Interviewer: The target is a BetR domain-containing protein from Streptomyces, possibly just one domain of it.

Target sequence: MSSLSGRLRASIAAVMFQTGQTQRDLALVLGVTQGQVSRRQTGTASWSLQDCEVLAAHWGIDPLDLLAGPTQATEALPAREQTS

Starting 93-residue minibinder: MKERRRRILRELAEDLIEFLLSGEKVKDEATVNIIKRVVDELFREGFEELGLRVAEALLEAMPSPEEREKNKDYEVDPETVERFVERLKELLQ

The two are predicted to dock like this:
């Protein structure tokens, strides 16, 4: 797994935690199976930059903030998406 | 804040170069567009040489005409990336 894929995986995991969204939610957004999401989330498969663009749009953040890592990604979330 | 953003941008550039040199070809315009945005940000922040390295890696990752003929899943236009790289080289001359 490349360093890019690991960075993106960490960011996606952090945003899912902050928003309470599930693997099923992401599968619906991406048009893939929940199993495909599970493999990307665990690192068995890689998240793509196309996935990054789709998920960033879903969460209302800049895809570059999602790529920047978990801290930048969660800080970019709109106030209603950020729960403590 | 500016220093954290600048550090993250350089790290992302290195990660992108690693990704692009992995041997897999770029299949979609979303990937091209995101990478071009990172290059633009590198130039704006004064990391022009690193930005050019990312852009050249992107060009190397573009599918050849033969690859695009064999696999219609490629939704990219390598000529636009070629022009992008040439423009960046002109900015650095």
């Amino acid at each position: 797994m490349s360093s890019l894929s690991g960075r993106l995986r960490a960011s996606i995991a952090a945003v899912m935690f902050q928003t309470g969204q599930t693997q099923r939610d992401l599968a619906l957004v991406l048009g893939v199976t929940q199993g495909q999401v599970s493999r990307r989330q665990t690192g068995t498969a890689s998240w793509s930059l196309q996935d990054c663009e789709v998920l960033a749009a879903h969460w209302g953040i800049d895809p570059l903030d999602l790529l920047a890592g978990p801290t930048q990604a969660t800080e970019a979330l709109p106030a209603r998406e950020q729960t403590s | 804040m500016k220093e954290r953003r600048r550090r993250i941008l350089r790290e992302l550039a290195e990660d992108l170069i690693e990704f692009l040199l992995s041997g897999e070809k770029v299949k979609d315009e979303a990937t091209v567009n995101i990478i071009k945005r990172v290059v633009d940000e590198l130039f704006r922040e004064g990391f022009e040489e690193l930005g050019l390295r990312v852009a050249e890696a992107l060009l190397e990752a573009m599918p050849s005409p033969e690859e695009r003929e064999k696999n219609k899943d490629y939704e990219v236009d390598p000529e636009t990336v070629e022009r992008f790289v040439e423009r960046l080289k002109e900015l650095l001359q």

Where is the site?

Designer: On a mostly helical surface of the target, where Leu4, Leu49, Leu64 and Leu67 lie among polar residues such as Ser3, Arg7 and Asp62. The binder faces it with its first two helices. Every structure and outcome here is computed, not measured. Each design is compared with the incumbent, the best so far.

Interviewer: Say we put F19L and D28P into the binder. Phe19 rests on target Leu4, and loop residue Asp28 grazes target Gln50. Predicted gain, loss, or no real change?

Designer: A large loss. Pro28 packs against Gln50, but Leu19 hardly reaches Leu4, and binder Leu16 loses that contact. The smaller side chain may leave this hydrophobic patch underfilled, though proline could contribute.

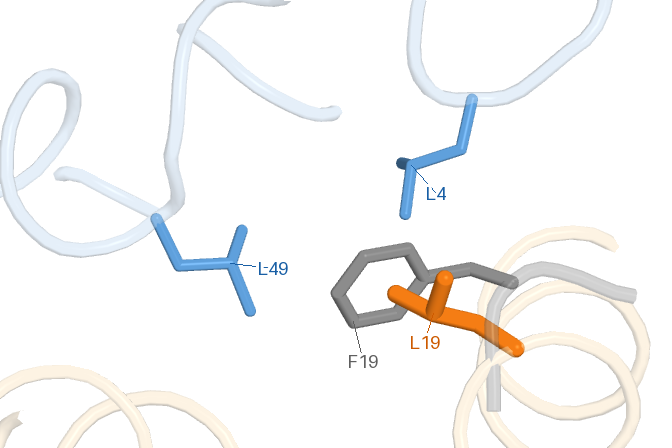
F19L near target Leu4 and Leu49, with the old side chain gray, the new one orange and target residues blue, as in all close-ups. The close-ups each come from a single predicted structure, whose polar contacts are dashed; some don't hold up in repeat predictions, and the text doesn't count them.

Interviewer: Binder Ile8 touches target Ala68, while Asp15 lies against target Ser3 and Leu4 and pairs with Arg7. Is the modelled effect of I8V with D15F positive, negative, or null?

Designer: Strongly negative, with no reliable pose. Valine shortens a hydrophobic contact and phenylalanine puts a bulky ring where a salt bridge was; either could matter.

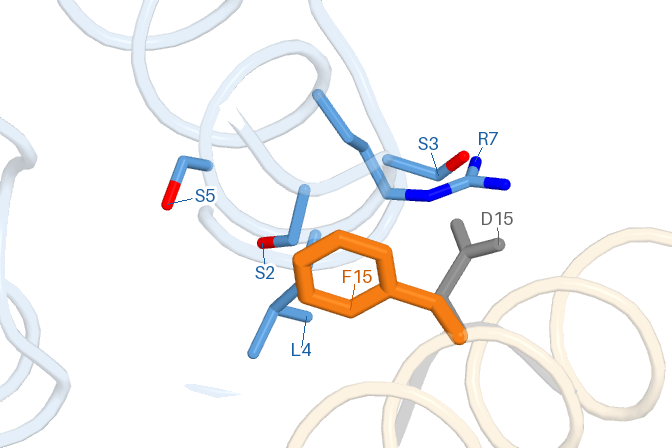
D15F overlaid on the incumbent's pose, near target Ser3, Leu4 and Arg7.

Interviewer: P65E and L88A change binder helices 4 and 5, where neither residue steadily touches the target. Should this design keep, gain or lose binding?

Designer: It is predicted to keep it, and the incumbent stays. Both positions remain off the interface. Binder Glu11 loses its salt bridge to target Arg7, apparently at little cost.

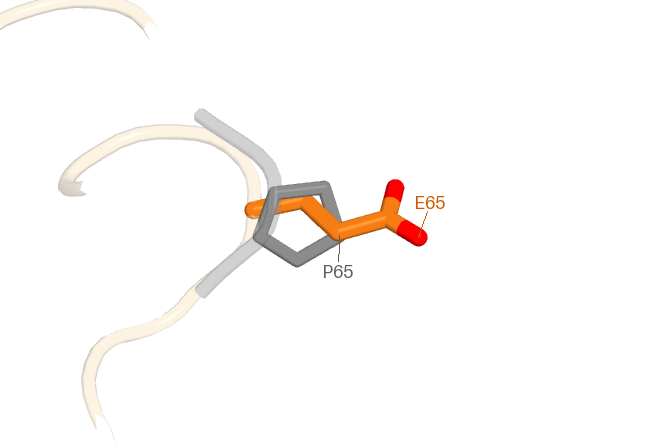
P65E, with no target residue close enough to draw.

Interviewer: Take D15S, F19M, A30K and I34H. The first two alter contacts around target Leu4; on binder helix 2, Ala30 meets target Glu53 and Ile34 meets Leu49. A predicted improvement over the incumbent?

Designer: No, a long step backward, without a credible pose. Losing Asp15's charge or placing polar histidine against leucine could hurt, but the mutations can't be separated.

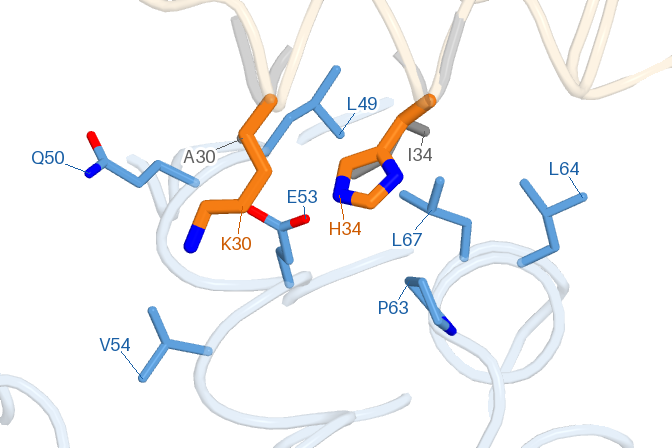
I34H and A30K overlaid on the incumbent's pose, near target Leu49, Gln50 and Glu53.

Interviewer: Binder Arg4, Asp15 and Arg37 pair with target Glu75, Arg7 and Asp62 respectively, and Leu16 touches target Leu4. Do R4Q, D15Y, L16Q and R37Q improve modelled recognition?

Designer: No, it worsens sharply, and placement becomes uncertain. Removing those charges while making a hydrophobic contact polar probably takes away too much.

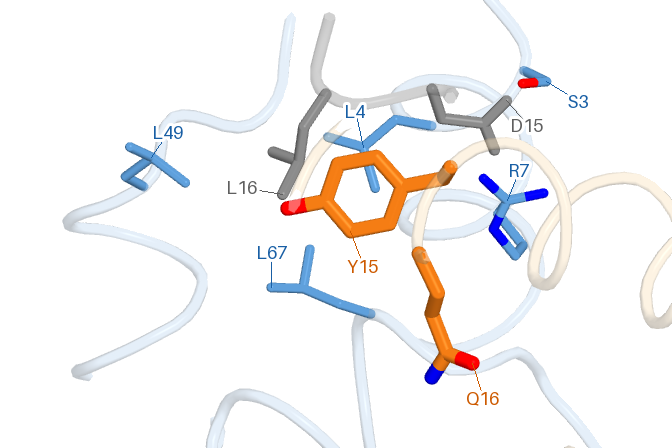
D15Y and L16Q near target Ser3, Leu4 and Arg7.

Interviewer: Suppose we make T31S and E90K. Binder Thr31 sits against target Leu49, and Glu90 has no lasting contact. Predicted gain, loss, or neither?

Designer: No real change, so neither is kept. Ser31 still meets Leu49, Lys90 stays clear, and binder Val38 picks up target Leu64. Threonine's methyl group seems dispensable.

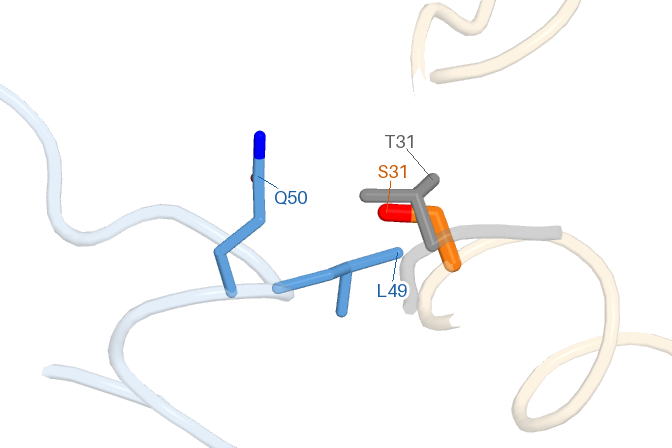
T31S near target Leu49 and Gln50.

Interviewer: R4Y and I8W put aromatics on binder helix 1, where the old residues meet target Glu75 and Ala68. Is the computed effect positive, negative, or null?

Designer: Very negative. Trp8 spreads across target Leu64, Ala68 and Gln72, but Tyr4 only brushes Gln72 and the Glu75 salt bridge is gone. The wider contact may fit poorly, or fail to repay the lost charge pair.

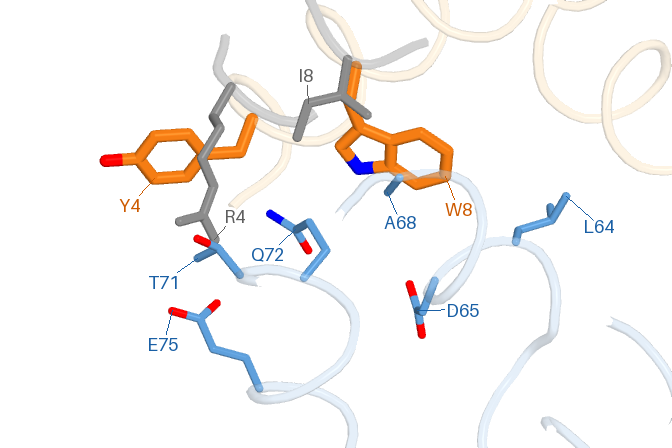
I8W and R4Y near target Leu64, Ala68, Gln72 and Glu75.

Interviewer: Binder Glu18 hydrogen-bonds to target Ser3, including its backbone, and Phe19 covers target Leu4. With E18D and F19M, is binding expected to hold, rise or fall?

Designer: It is expected to fall steeply. Asp18 makes no stable contact, presumably being too short, and Met19 shifts to target Leu49. Binder Leu16 also loses Leu4, and Arg4 its salt bridge.

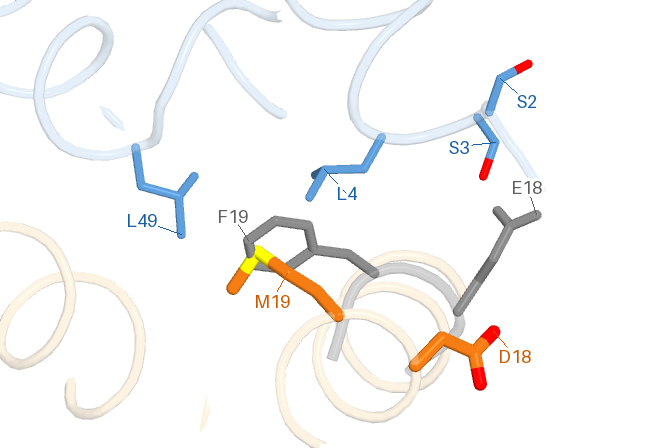
F19M and E18D near target Ser3, Leu4 and Leu49.

Interviewer: What about L16I with L88A? Binder Leu16 touches target Leu4, while Leu88 is off the interface. Is that predicted to beat the incumbent?

Designer: Yes, an improvement, and both mutations carry forward. Ile16 keeps the Leu4 contact, although binder Glu11's salt bridge lapses. Since L88A brought no benefit alongside P65E, isoleucine is the likelier cause, perhaps because branching near the backbone fits better.

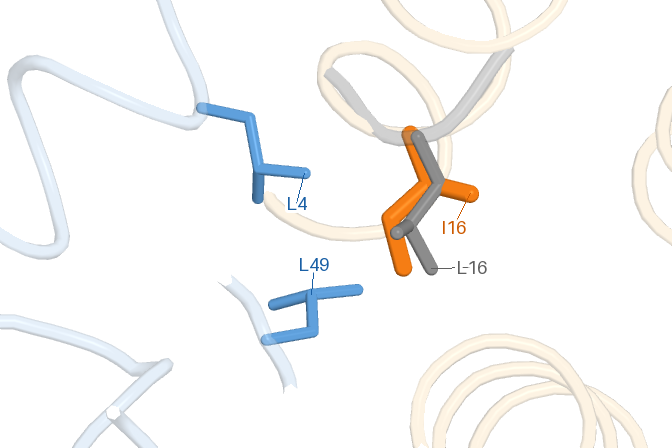
L16I near target Leu4 and Leu49.

Interviewer: Consider D15E, E18D, I34L and A88R. Binder Asp15, Glu18 and Ile34 engage target Arg7, Ser3 and Leu49 respectively; Ala88 has no steady partner. Does predicted recognition improve?

Designer: No, it is far worse, with no dependable pose. The interface mutations preserve chemistry but alter reach or branching, which suggests that shape matters at one or more of them.

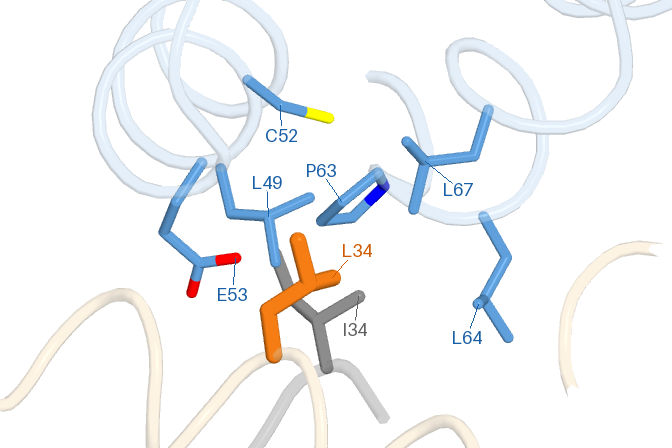
I34L near target Leu49, Cys52 and Pro63.

Interviewer: Say we introduce D15L and F19Y, replacing the binder's partner for target Arg7 and its ring on target Leu4. Predicted gain, loss, or no change?

Designer: A loss. Leu15 lies against Ser3, Leu4 and Arg7, binder Glu11 takes up the salt bridge, and Tyr19 stays on Leu4. However, binder Glu18 loses its bond to Ser3's backbone, possibly because this corner shifts.

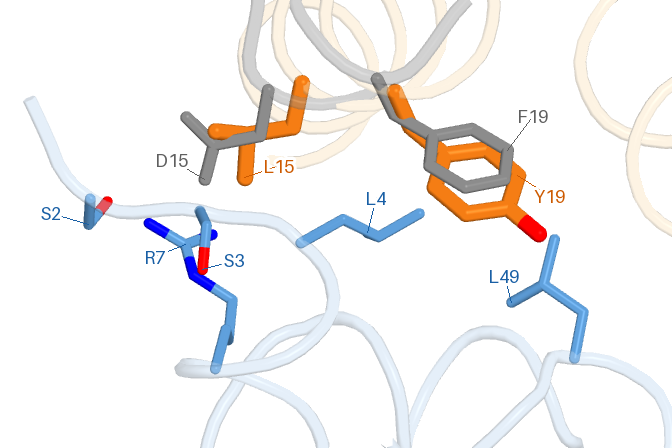
D15L and F19Y near target Ser3, Leu4 and Arg7.

Interviewer: I34A and E41A trim binder helix 2, where Ile34 contacts target Leu49 and Glu41 skims Leu64. Is the modelled effect positive, negative, or null?

Designer: Heavily negative, and no convincing pose emerges. With Glu41 so peripheral, I suspect the hydrophobic gap left at position 34.

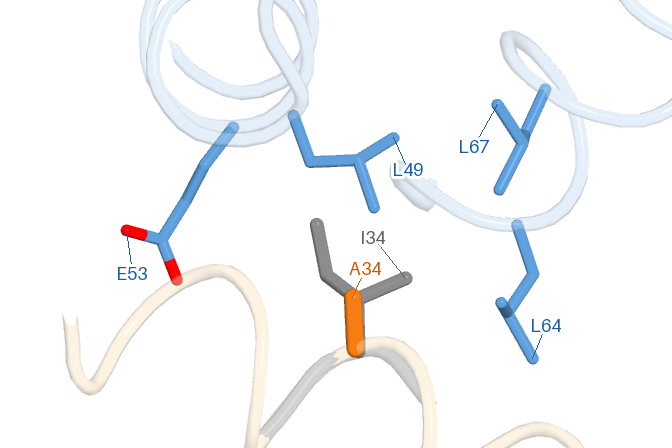
I34A overlaid on the incumbent's pose, near target Leu49, Leu64 and Leu67.

Interviewer: Now D15L comes with E86K. Binder Asp15 pairs with target Arg7, and Glu86 lies off the interface. Should binding be kept, gained or lost?

Designer: Kept, by prediction, so the incumbent stands. Leu15 again covers Ser3, Leu4 and Arg7 while binder Glu11 supplies the salt bridge, perhaps compensating; binder Ile16 loses Leu4. Aspartate therefore looks replaceable, and F19Y becomes the main suspect for the earlier pair's loss.

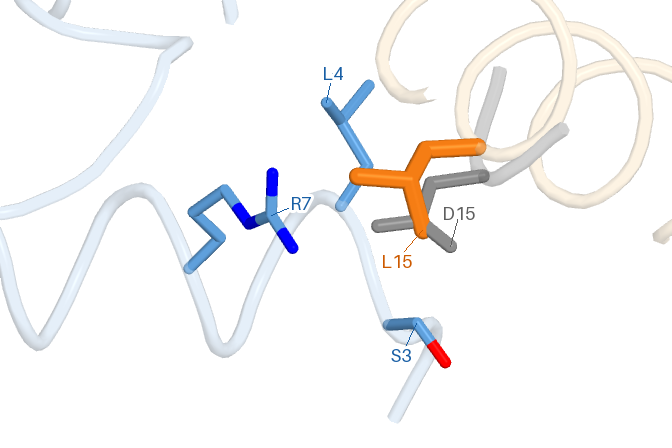
D15L near target Ser3, Leu4 and Arg7.

Interviewer: Take E11D, D15N, A30N and I34V. Binder Glu11 grazes target Arg7, Asp15 pairs with it, Ala30 now meets target Gln50, and Ile34 meets Leu49. A predicted improvement?

Designer: No, a major step backward, with no trustworthy pose. Shortening Glu11 while neutralizing Asp15 may leave Arg7 without a partner, though the helix 2 mutations could equally be responsible.

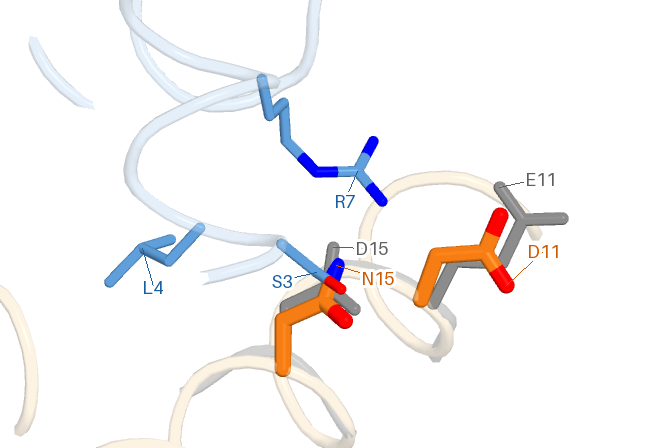
D15N and E11D overlaid on the incumbent's pose, near target Ser3, Leu4 and Arg7.

Interviewer: Do I16V, E29K, E75N and E86K improve computed recognition? Binder Ile16 touches target Leu4; these binder glutamates make no steady contact.

Designer: Yes, it improves, and this becomes the incumbent. Val16 retains Leu4, and the others remain off the interface. A compact branched side chain may suit that spot, or the reduced negative charge may help; the contacts don't settle it.

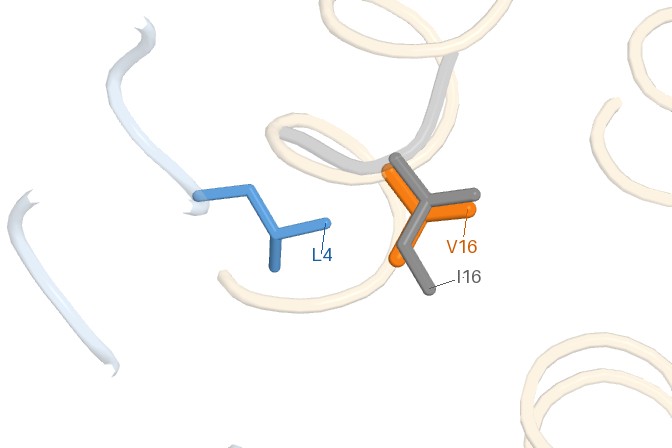
I16V near target Leu4.

Interviewer: Suppose we make T31E and I34K, at binder positions that both rest on target Leu49. Predicted gain, loss, or neither?

Designer: A severe loss, with the binder no longer reliably placed. Burying charged groups against leucine is probably costly, since they must give up water.

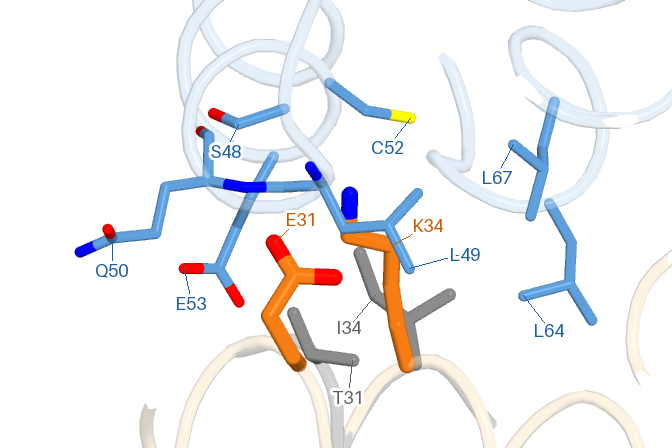
I34K and T31E overlaid on the incumbent's pose, near target Leu49, Gln50 and Glu53.

Interviewer: Binder Leu12 meets target Leu67, and Ile35 meets target Leu49. Is the expected effect of L12Y with I35F positive, negative, or null?

Designer: Strongly negative, without a settled pose. The rings may crowd the interface or disturb the binder's own helix packing.

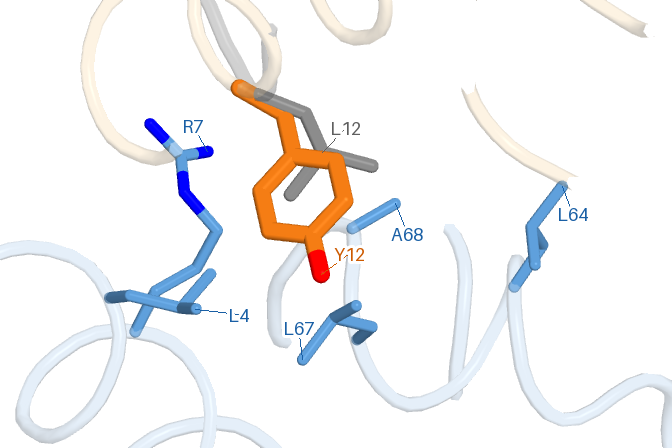
L12Y overlaid on the incumbent's pose, near target Leu4, Leu64 and Leu67.

Interviewer: In the incumbent, binder Arg5 forms a salt bridge with target Asp65 and touches Gln72, while Leu92 has no steady contact. Should R5N with L92A keep, gain or lose binding?

Designer: It is predicted to gain, and both mutations stay. Asn5 keeps Gln72 but gives up the salt bridge, Ala92 stays clear, and binder Ile34 adds target Cys52. Helix 2 may seat better, but neither mutation can be credited alone.

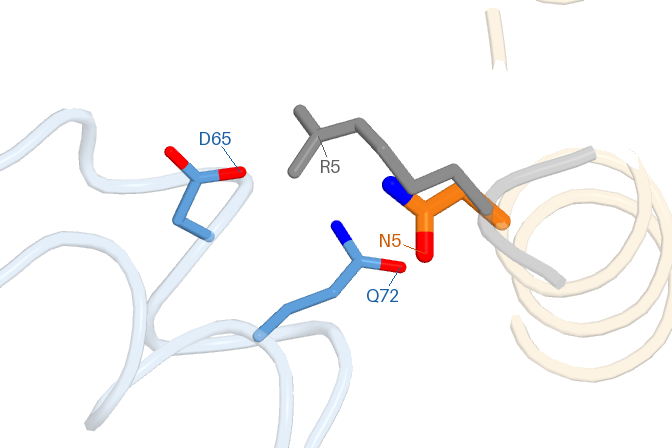
R5N near target Asp65 and Gln72.

Interviewer: Which design is best overall?

Designer: That one, with a confidently modelled interface and a large predicted advantage over the start. It carries R5N, L16V, E29K, E75N, E86K, L88A and L92A.

Final sequence: MKERNRRILRELAEDVIEFLLSGEKVKDKATVNIIKRVVDELFREGFEELGLRVAEALLEAMPSPEEREKNKDYNVDPETVERFVKRAKELAQ

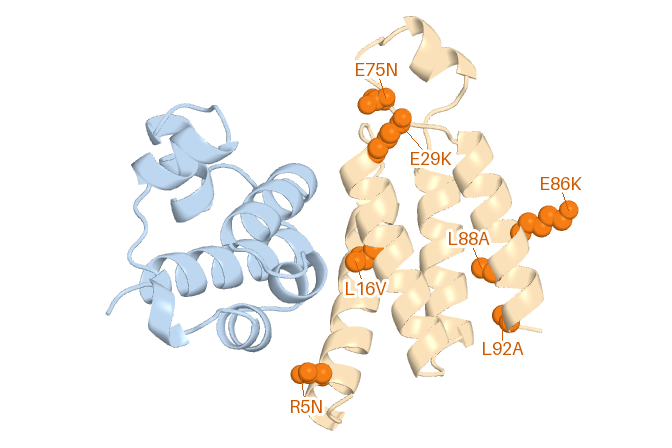
The final complex, with the target pale blue, the binder pale orange and side chains that differ from the start as orange spheres.

Interviewer: What does this target want from a binder?

Designer: The predictions favor a closely fitted hydrophobic center. Target Leu4 takes binder Phe19 and a branched valine or isoleucine at 16. Target Leu49 takes Ile34, Ile35 and a small threonine or serine at 31. Binder Leu12, Val38 and Ile8 cover target Leu67, Leu64 and Ala68 respectively.

Around that center, they favor binder Glu18 reaching target Ser3, an acidic partner for target Arg7 at binder position 15 or 11, and binder Arg4 and Arg37 facing target Glu75 and Asp62. Binder position 5 needs no salt bridge.

They disfavor aromatics at binder positions 8, 12, 15 and 35, charges against target Leu49, shortening Glu18, and replacing Phe19 or Ile34. Those cautions all come from combined mutations, so each is an inference.